The target is an SRPBCC family protein from Halosimplex.

Target sequence: MRAAISRVVHASPETVAERLTPRAVVEAEGRFAVKDVSVEGDRTVVTAWPSGHPFATRFAFEDRPDGFAYWRLSEARPFVTAETTVTLVPEGDGERTRVEVASEVETAVPLPLVERAAARRRRRDIERLVARLDEIVH

Starting minibinder: MTEAEKNAALRRLARQFIAIYRRGPPNPESRREMGRIVAALARTSPDGVDYLIDVVNFGDYDQ

Backbone model:
Amino acid sequence: MRAAISRVVHASPETVAERLTPRAVVEAEGRFAVKDVSVEGDRTVVTAWPSGHPFATRFAFEDRPDGFAYWRLSEARPFVTAETTVTLVPEGDGERTRVEVASEVETAVPLPLVERAAARRRRRDIERLVARLDEIVH
Amino acid sequence: MTEAEKNAALRRLARQFIAIYRRGPPNPESRREMGRIVAALARTSPDGVDYLIDVVNFGDYDQ
């Protein structure tokens, strides 16, 4: 299952890459409060707390040629997972950037109602991120 | 049904789901059983399936 949203922002790809940090991404999605950001080898790991829960959860961020990808780290069989890719596409001679956000959503059990709910929830998450892009880059 | 009765039904159904989910990877019978529980969650509340996802993703688990 796939959720995808894009938006053009009035900032260069270099500016967007500098400002759209792992912390900013996790905060903008709006489900978590960030507690720590650390580098672990080739990954940046964001530790965060879900709103209303005492459990820490962790997200791994890895660079890609034209952006980055991230996903939640899990030690058990995860019920719902999503790998998200952010791609920065130059526009207007590099004065603008089309920020493309795409999530591939998977569920541990192939139940149609769960799959639809997981996809809808993930779309809402990336809608919140995309809505905050101007604030993040300016 | 009152809000309290709805919430109690959601918790009961979610516990039933988790008990089956914790047995391991689903087979055709357990998938059907879980499917019935998910349908009951959806009938109980518009947010019933979202509640299930939150509980299973963030609940206290040894698995």

The structures and binding effects below are a model's presumably reasonable guesses, computed rather than measured.

## Mutant 1: R31L, T44I

For the R31L/T44I mutant, the interface was predicted to bind no differently, so the starting design remained the running best. Binder Leu31 rested against target Pro110 as arginine had, suggesting that this contact needed only the carbon part of the side chain. Binder position 44 had no lasting contact before or after. A few contacts elsewhere dropped out at no evident cost.

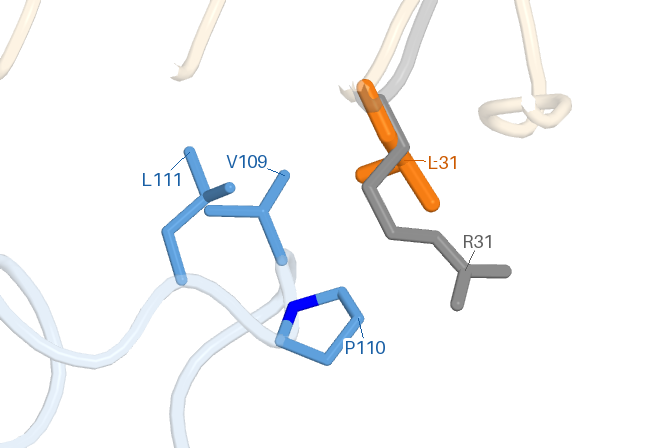
R31L beside target Val109, Pro110 and Leu111, with the old side chain gray, the new one orange and target residues blue. These views use one predicted model apiece and draw its polar contacts as dashes; the discussion ignores those that don't recur across predictions.

## Mutant 2: F17L, D50E, N57L, Q63K

Bearing F17L, D50E, N57L and Q63K, the binder was predicted to bind much less strongly. In its first helix, Leu17 lost the phenylalanine's contacts with target Phe79 and Leu111. In the third, Leu57 could not supply the side-chain hydrogen bond to the target's Val80 backbone. Binder Glu50 kept a salt bridge to target Arg120 and traded Arg121 for Arg124, while Lys63 stayed clear. Positions 17 and 57 were plausible culprits, though neither was tested alone.

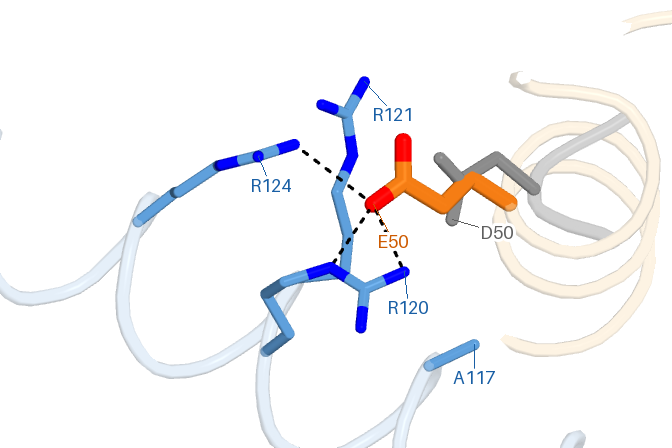
D50E with target Ala117, Arg120, Arg121 and Arg124.

## Mutant 3: F17L, Y21F, P25S, L52F

The F17L/Y21F/P25S/L52F mutant probably bound less strongly, going by the prediction. Binder Leu17 only grazed target Phe79. Binder Phe21 kept the tyrosine's ring contacts but, lacking a hydroxyl, lost the side-chain hydrogen bond to the target's Arg77 backbone. Ser25 in the binder's loop made no lasting contact. Binder Phe52 gained packing against target Phe79, apparently too little to compensate.

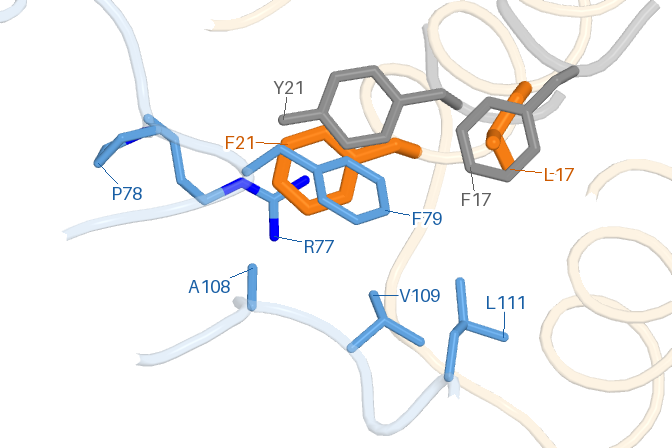
Y21F and F17L near target Arg77, Phe79, Val109 and Leu111.

## Mutant 4: G24D, I53D, F58S, Q63L

Judged against the running best, the predicted hold of G24D/I53D/F58S/Q63L was far looser. Binder Ile53 had sat among target Val80, Val114, Ala117 and Ala118. Aspartate there formed salt bridges with target Arg72 and Arg121 but gave up much of that nonpolar contact. Binder Ser58 met only target Phe55, whereas the ring had reached Phe32, Pro50 and Arg72. Binder positions 24 and 63 stayed clear. The new charge pairs seemed a poor exchange for two hydrophobic anchors.

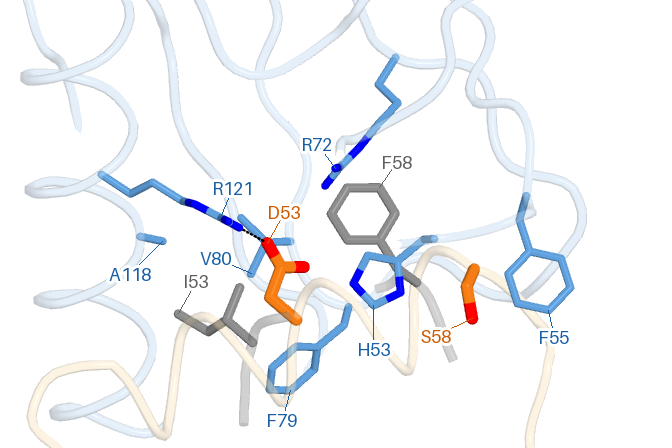
I53D and F58S with target Phe55, Arg72, Phe79, Val80 and Arg121.

## Mutant 5: N57Q, Y61P

For N57Q with Y61P, the predicted verdict was a gain, and this became the running best. Binder Gln57, one carbon longer than asparagine, kept the hydrogen bond to the target's Val80 backbone and reached Arg72 with its side chain. In the binder's tail, Pro61 lay against target His53, where tyrosine had made no lasting contact. Binder Gly59 also gained a backbone hydrogen bond to His53, and Asp54 a salt bridge to target Arg31. Proline may have steadied the tail, but the credit could not be divided.

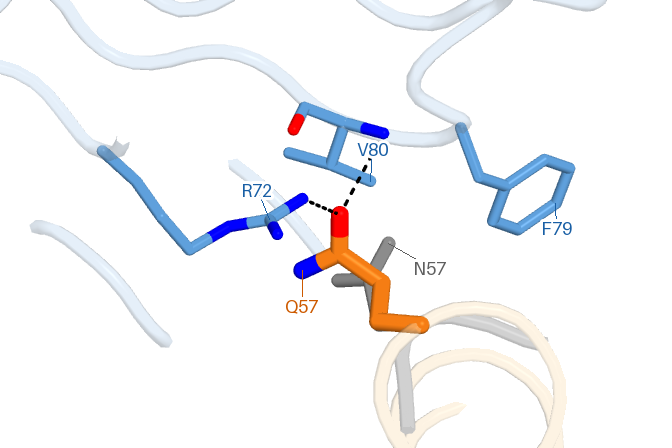
N57Q with target Arg72, Phe79 and Val80.

## Mutant 6: V49I, I53K, D54S, Q63E

Carrying V49I, I53K, D54S and Q63E, the binder was severely impaired in predicted binding. It could not be placed reliably, so only the old contacts offered clues. Binder Val49 and Ile53 had covered a nonpolar stretch of target helix, and Asp54 had paired with target Arg31 and Arg121. Lysine at 53 presumably brought a positive charge to a greasy patch beside Arg121, just as a neighboring negative charge was removed.

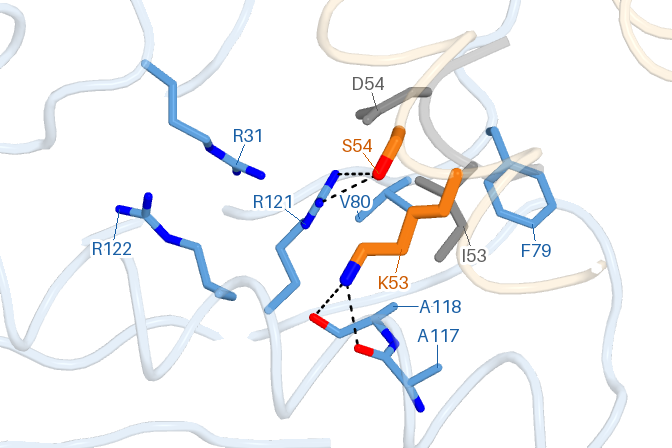
I53K and D54S near target Arg31, Phe79, Ala118 and Arg121.

## Mutant 7: A42L, F58R

With A42L and F58R, the modelled interface bound worse. Leu42, in the binder's second helix, made fuller contact with target Leu113. However, binder Arg58 touched only target His53, leaving the site formed by Phe32, Pro50, Thr57 and Arg72. Nearby, binder Gln57 and Gly59 each lost a hydrogen bond. A flexible cation was probably a poor substitute for a ring in a site already bordered by arginine.

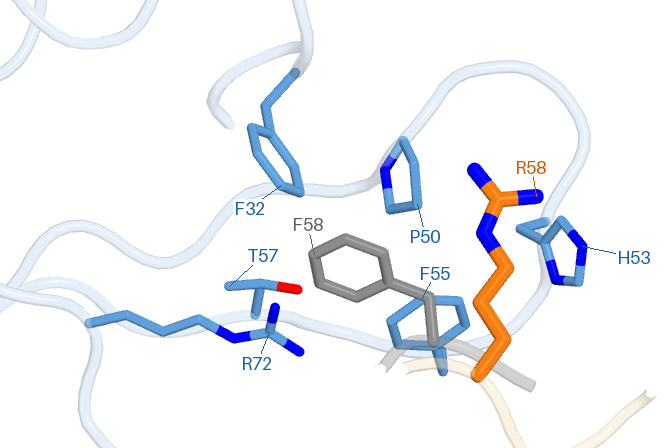
F58R with target Phe32, Pro50, His53, Thr57 and Arg72.

## Mutant 8: R31I, M34F, V49F, F58T

With R31I, M34F, V49F and F58T in place, the binder was expected to bind far less strongly. Its Ile31 and Phe34 kept the existing contacts with target Pro110 and Val109, while Phe49 swapped target Val114 for Leu113. Binder Thr58 retained only target His53, and Gln57 lost its hydrogen bonds to target Arg72 and Val80. Threonine looked too small for the ring's site, though the bulk at 49 may also have hurt.

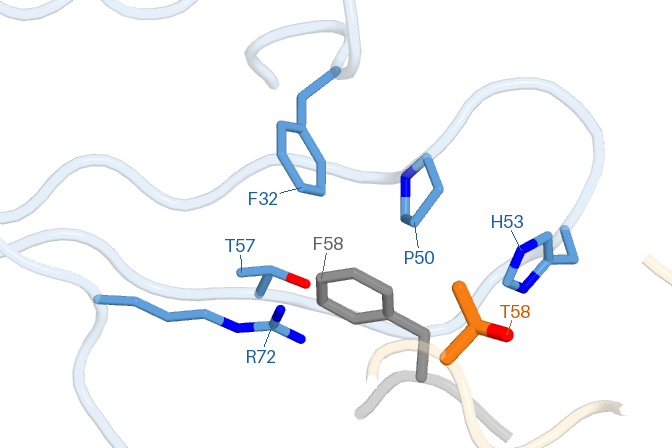
F58T with target Phe32, Pro50, His53, Thr57 and Arg72.

## Mutant 9: F17M, Y21I, G35M, G59H

The F17M/Y21I/G35M/G59H mutant was predicted to bind much more weakly. Binder Met17 hardly reached target Phe79. Binder Ile21 still met Phe79 but lost target Ala108, Val109 and the hydrogen bond to Arg77. Binder Met35 gained target Leu111, while His59 lost glycine's backbone bond to target His53. The first helix seemed to need its aromatic rings to span this surface.

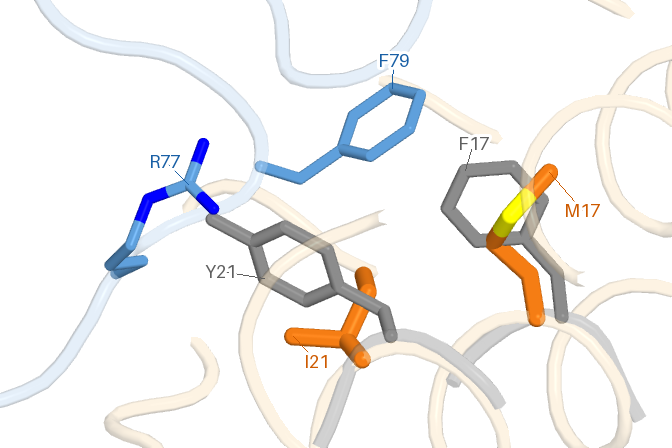
Y21I and F17M near target Arg77 and Phe79, with the old binder superimposed on the new pose.

## Mutant 10: D54F, F58Y

Compared with the running best, D54F/F58Y had a looser predicted hold. Binder Phe54 lay against target Pro50 and His53 but could not form the salt bridges to Arg31 and Arg121. Binder Tyr58 kept target Phe32, Pro50 and Arg72 while losing His53 and Thr57. Either the missing polar partner for the arginines or the added hydroxyl could have been responsible.

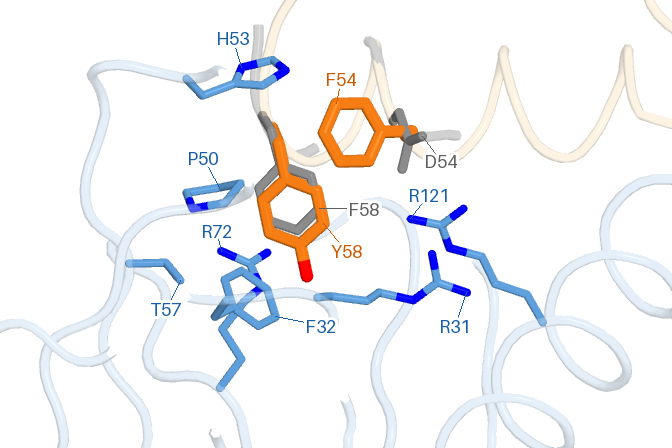
F58Y and D54F with target Arg31, Phe32, Pro50, His53, Arg72 and Arg121.

## Mutant 11: V38N, D50E, D54N, D62N

The computed verdict on V38N, D50E, D54N and D62N was a gain, and all four were carried forward in the new running best. Binder Asn62 settled against target Gly52 and His53, with a backbone-to-backbone hydrogen bond to Gly52, where aspartate had made no lasting contact. The longer binder Glu50 paired with target Arg124 instead of Arg120. Binder Asn54 exchanged its salt bridges for a hydrogen bond to target Arg121, which Gln57 now also bonded. Binder Asn38 kept target Leu113 but lost Val114.

The better-attached tail was a plausible contributor, though no replacement was isolated. D50E had also been in mutant 2, so it did not guarantee a gain.

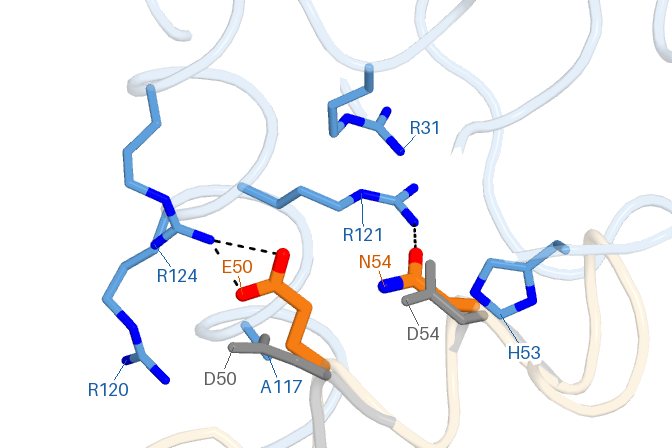
D50E and D54N with target Arg31, His53, Arg120, Arg121 and Arg124.

## Mutant 12: N38M, Q57D, P61S, N62H

Carrying N38M, Q57D, P61S and N62H, the binder fell far below the running best in predicted binding. Its Met38 regained target Val114, and Asp57 formed a salt bridge with target Arg72 and bonded to the Phe79 and Val80 backbone, but lost Arg121. In the tail, Ser61 traded packing against target His53 for a hydrogen bond to Gly52, and His62 came away. The loosened tail may have mattered, but with so much gained, the contacts did not explain the size of the drop.

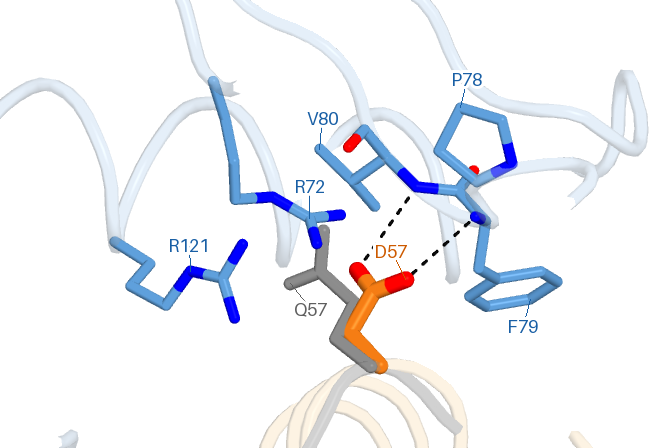
Q57D with target Arg72, Phe79, Val80 and Arg121.

## Mutant 13: V49A, F58L

For V49A/F58L, the interface was predicted to bind far worse. Binder Val49 had nestled against target Leu113, Val114 and Ala117, whereas alanine only brushed that helix. Binder Leu58 kept target Pro50 and His53 but lost Phe32, Thr57 and Arg72, and Asn62 lost its bond to target Gly52. Both replacements were nonpolar, which suggested that size and shape mattered as well as hydrophobicity.

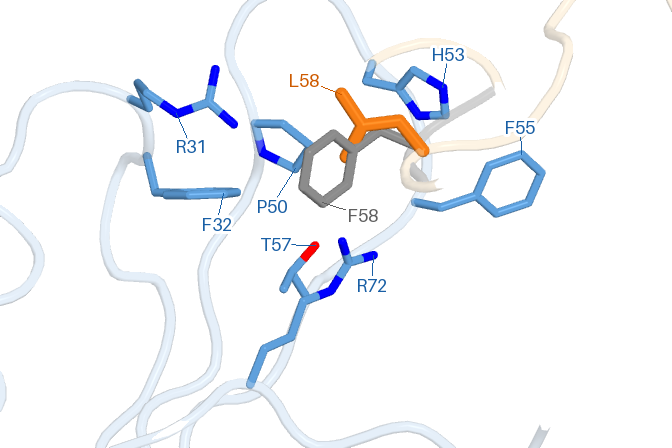
F58L with target Phe32, Pro50, His53, Thr57 and Arg72.

## Mutant 14: N38P, A39T, E50A, F58L

Bearing N38P, A39T, E50A and F58L, the binder was modelled as binding much less strongly. Its Leu58 reached only target His53 this time, and Ala50 lost both target Arg121 and the salt bridge to Arg124. Binder Pro38 touched target Leu113 and Val114, though proline may have strained the second helix, while Thr39 stayed marginal. The losses at 50 and 58 offered the simplest explanation.

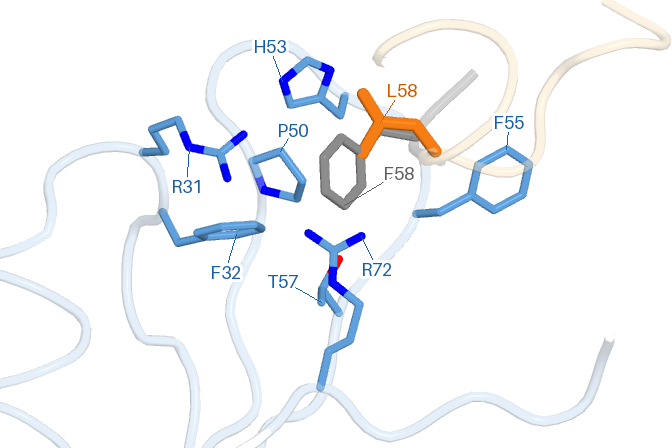
F58L near target Phe32, Pro50, His53 and Arg72.

## Mutant 15: Y21M, N38A, N54D, N62D

The Y21M/N38A/N54D/N62D mutant likely bound less strongly, according to the model. Binder Met21 kept target Phe79 but lost Val109, and Ala38 still met target Leu113. Restoring binder Asp54 brought back the salt bridges to target Arg31 and Arg121. Binder Asp62 kept the backbone bond to target Gly52 but no longer lay against that loop. Again, extra salt bridges apparently failed to offset lost packing.

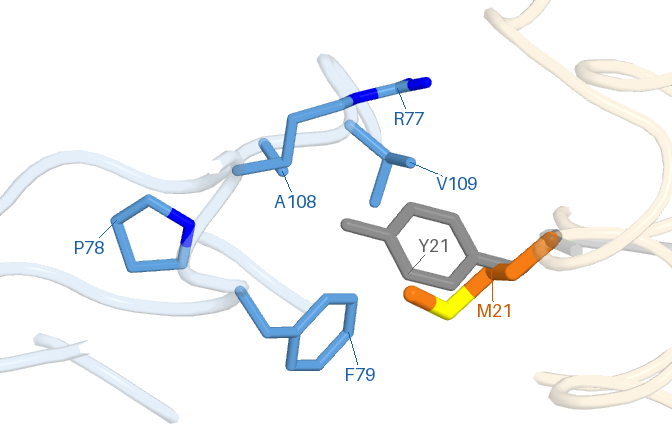
Y21M with target Arg77, Phe79, Ala108 and Val109.

## Mutant 16: V49G, E50T

Next to the running best, the expected hold of V49G/E50T was far looser. No trustworthy binding arrangement emerged. Glycine removed the binder side chain that had met target Leu113, Val114 and Ala117, and threonine removed the charge that had paired with target Arg124. Both are also poorer helix formers, so the start of the binder's third helix may have suffered.

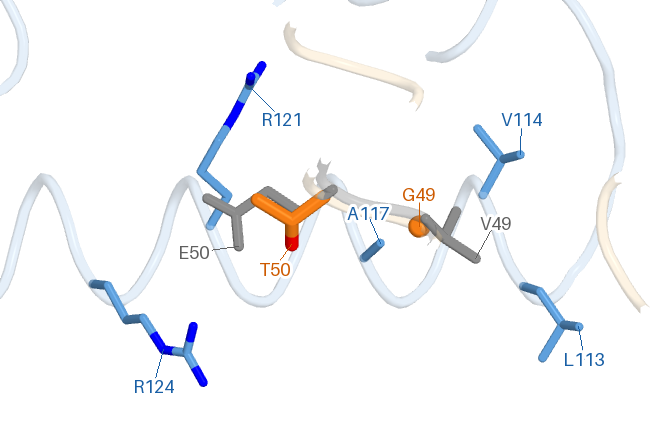
E50T and V49G near target Leu113, Val114, Ala117, Arg121 and Arg124.

## Mutant 17: E50Q, F58Y

For E50Q with F58Y, the predicted verdict was a loss. Binder Gln50 hydrogen-bonded to target Arg121 and the Ala117 backbone but gave up the Arg124 salt bridge. Binder Tyr58 kept most of the ring's contacts, apart from target Arg72, and Gln57 lost its bond to target Arg121. Tyrosine had now featured in two weaker mutants, both of which also removed an acid, so its own cost remained uncertain.

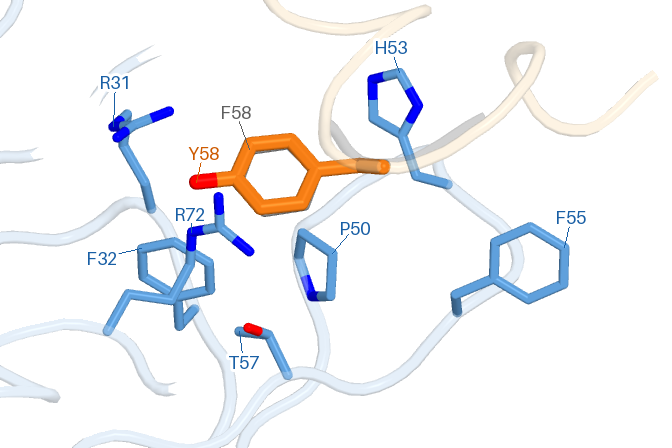
F58Y with target Phe32, Pro50, His53, Thr57 and Arg72.

## Mutant 18: I53V, N54K, V56A, N62I

Carrying I53V, N54K, V56A and N62I, the binder was greatly impaired in modelled binding. Its shorter Val53 lost target Phe79, Val114 and Ala117, touching only Ala118 and Arg121. Binder Lys54 put a positive charge against target Arg121 in place of a hydrogen bond, and Gln57 lost its bonds to target Val80 and Arg121. Binder Ala56 and Ile62 preserved the old contacts, so underfilling at 53 and repulsion at 54 were the likelier causes.

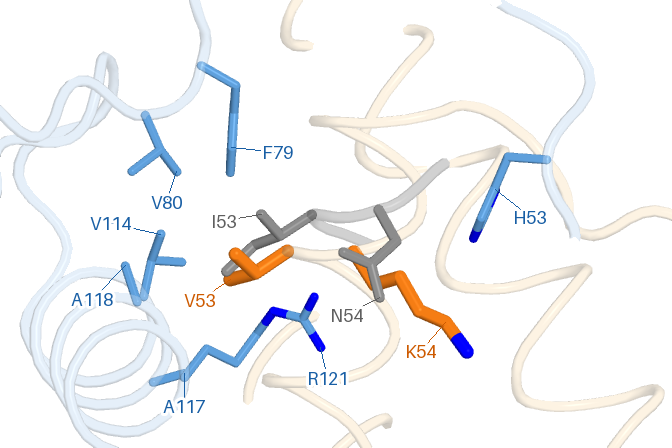
I53V and N54K with target His53, Phe79, Val114, Ala117, Ala118 and Arg121.

## Mutant 19: E50R, F58W

With E50R and F58W, the interface was predicted to bind far worse, and the binder's position was too uncertain to read contacts from. Binder Arg50 would presumably have been repelled by target Arg121 and Arg124, and tryptophan may have been too large for the site that binder Phe58 had filled.

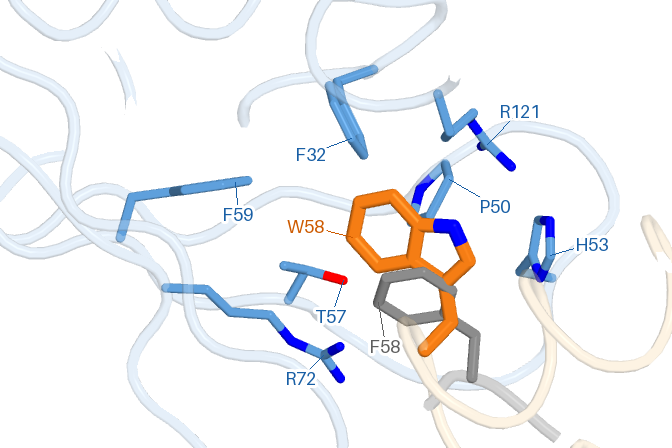
F58W with target Phe32, Pro50, His53, Thr57 and Arg72.

## The resulting design and the target's preferences

The best design overall was mutant 11, combining V38N, D50E, D54N, N57Q, Y61P and D62N. Its interface was modelled with confidence, and its predicted binding was far better than at the start.

Final sequence: MTEAEKNAALRRLARQFIAIYRRGPPNPESRREMGRINAALARTSPDGVEYLINVVQFGDPNQ

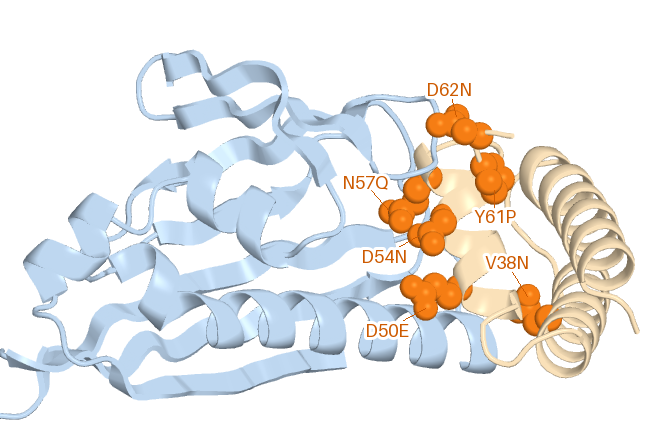
The whole final complex, with the target pale blue, the binder pale orange and side chains changed from the start as orange spheres.

Because replacements always came in groups, the preferences at single positions are inferences. The predictions favored a well-fitted hydrophobic core: binder Phe58 against target Phe32, Pro50 and their neighbors, Val49 and Ile53 along the target helix from Leu113 to Ala118, and the rings of Phe17 and Tyr21 against target Phe79 and the loop around Val109. Every mutant that changed one of these five was predicted to bind worse. Binder positions 31 and 44 looked more tolerant.

Around that core, the predictions favored an acid at binder position 50 facing the target's arginines, and amides at 54 and 57 to hydrogen-bond with target Arg121 and, from 57, the Val80 backbone. They also favored a binder tail of Gly59, Pro61 and Asn62 lying along target Gly52 and His53. They argued against positive charges at binder positions 50, 53, 54 and 58, against shrinking or enlarging the hydrophobic anchors, and against giving up close packing to gain a salt bridge.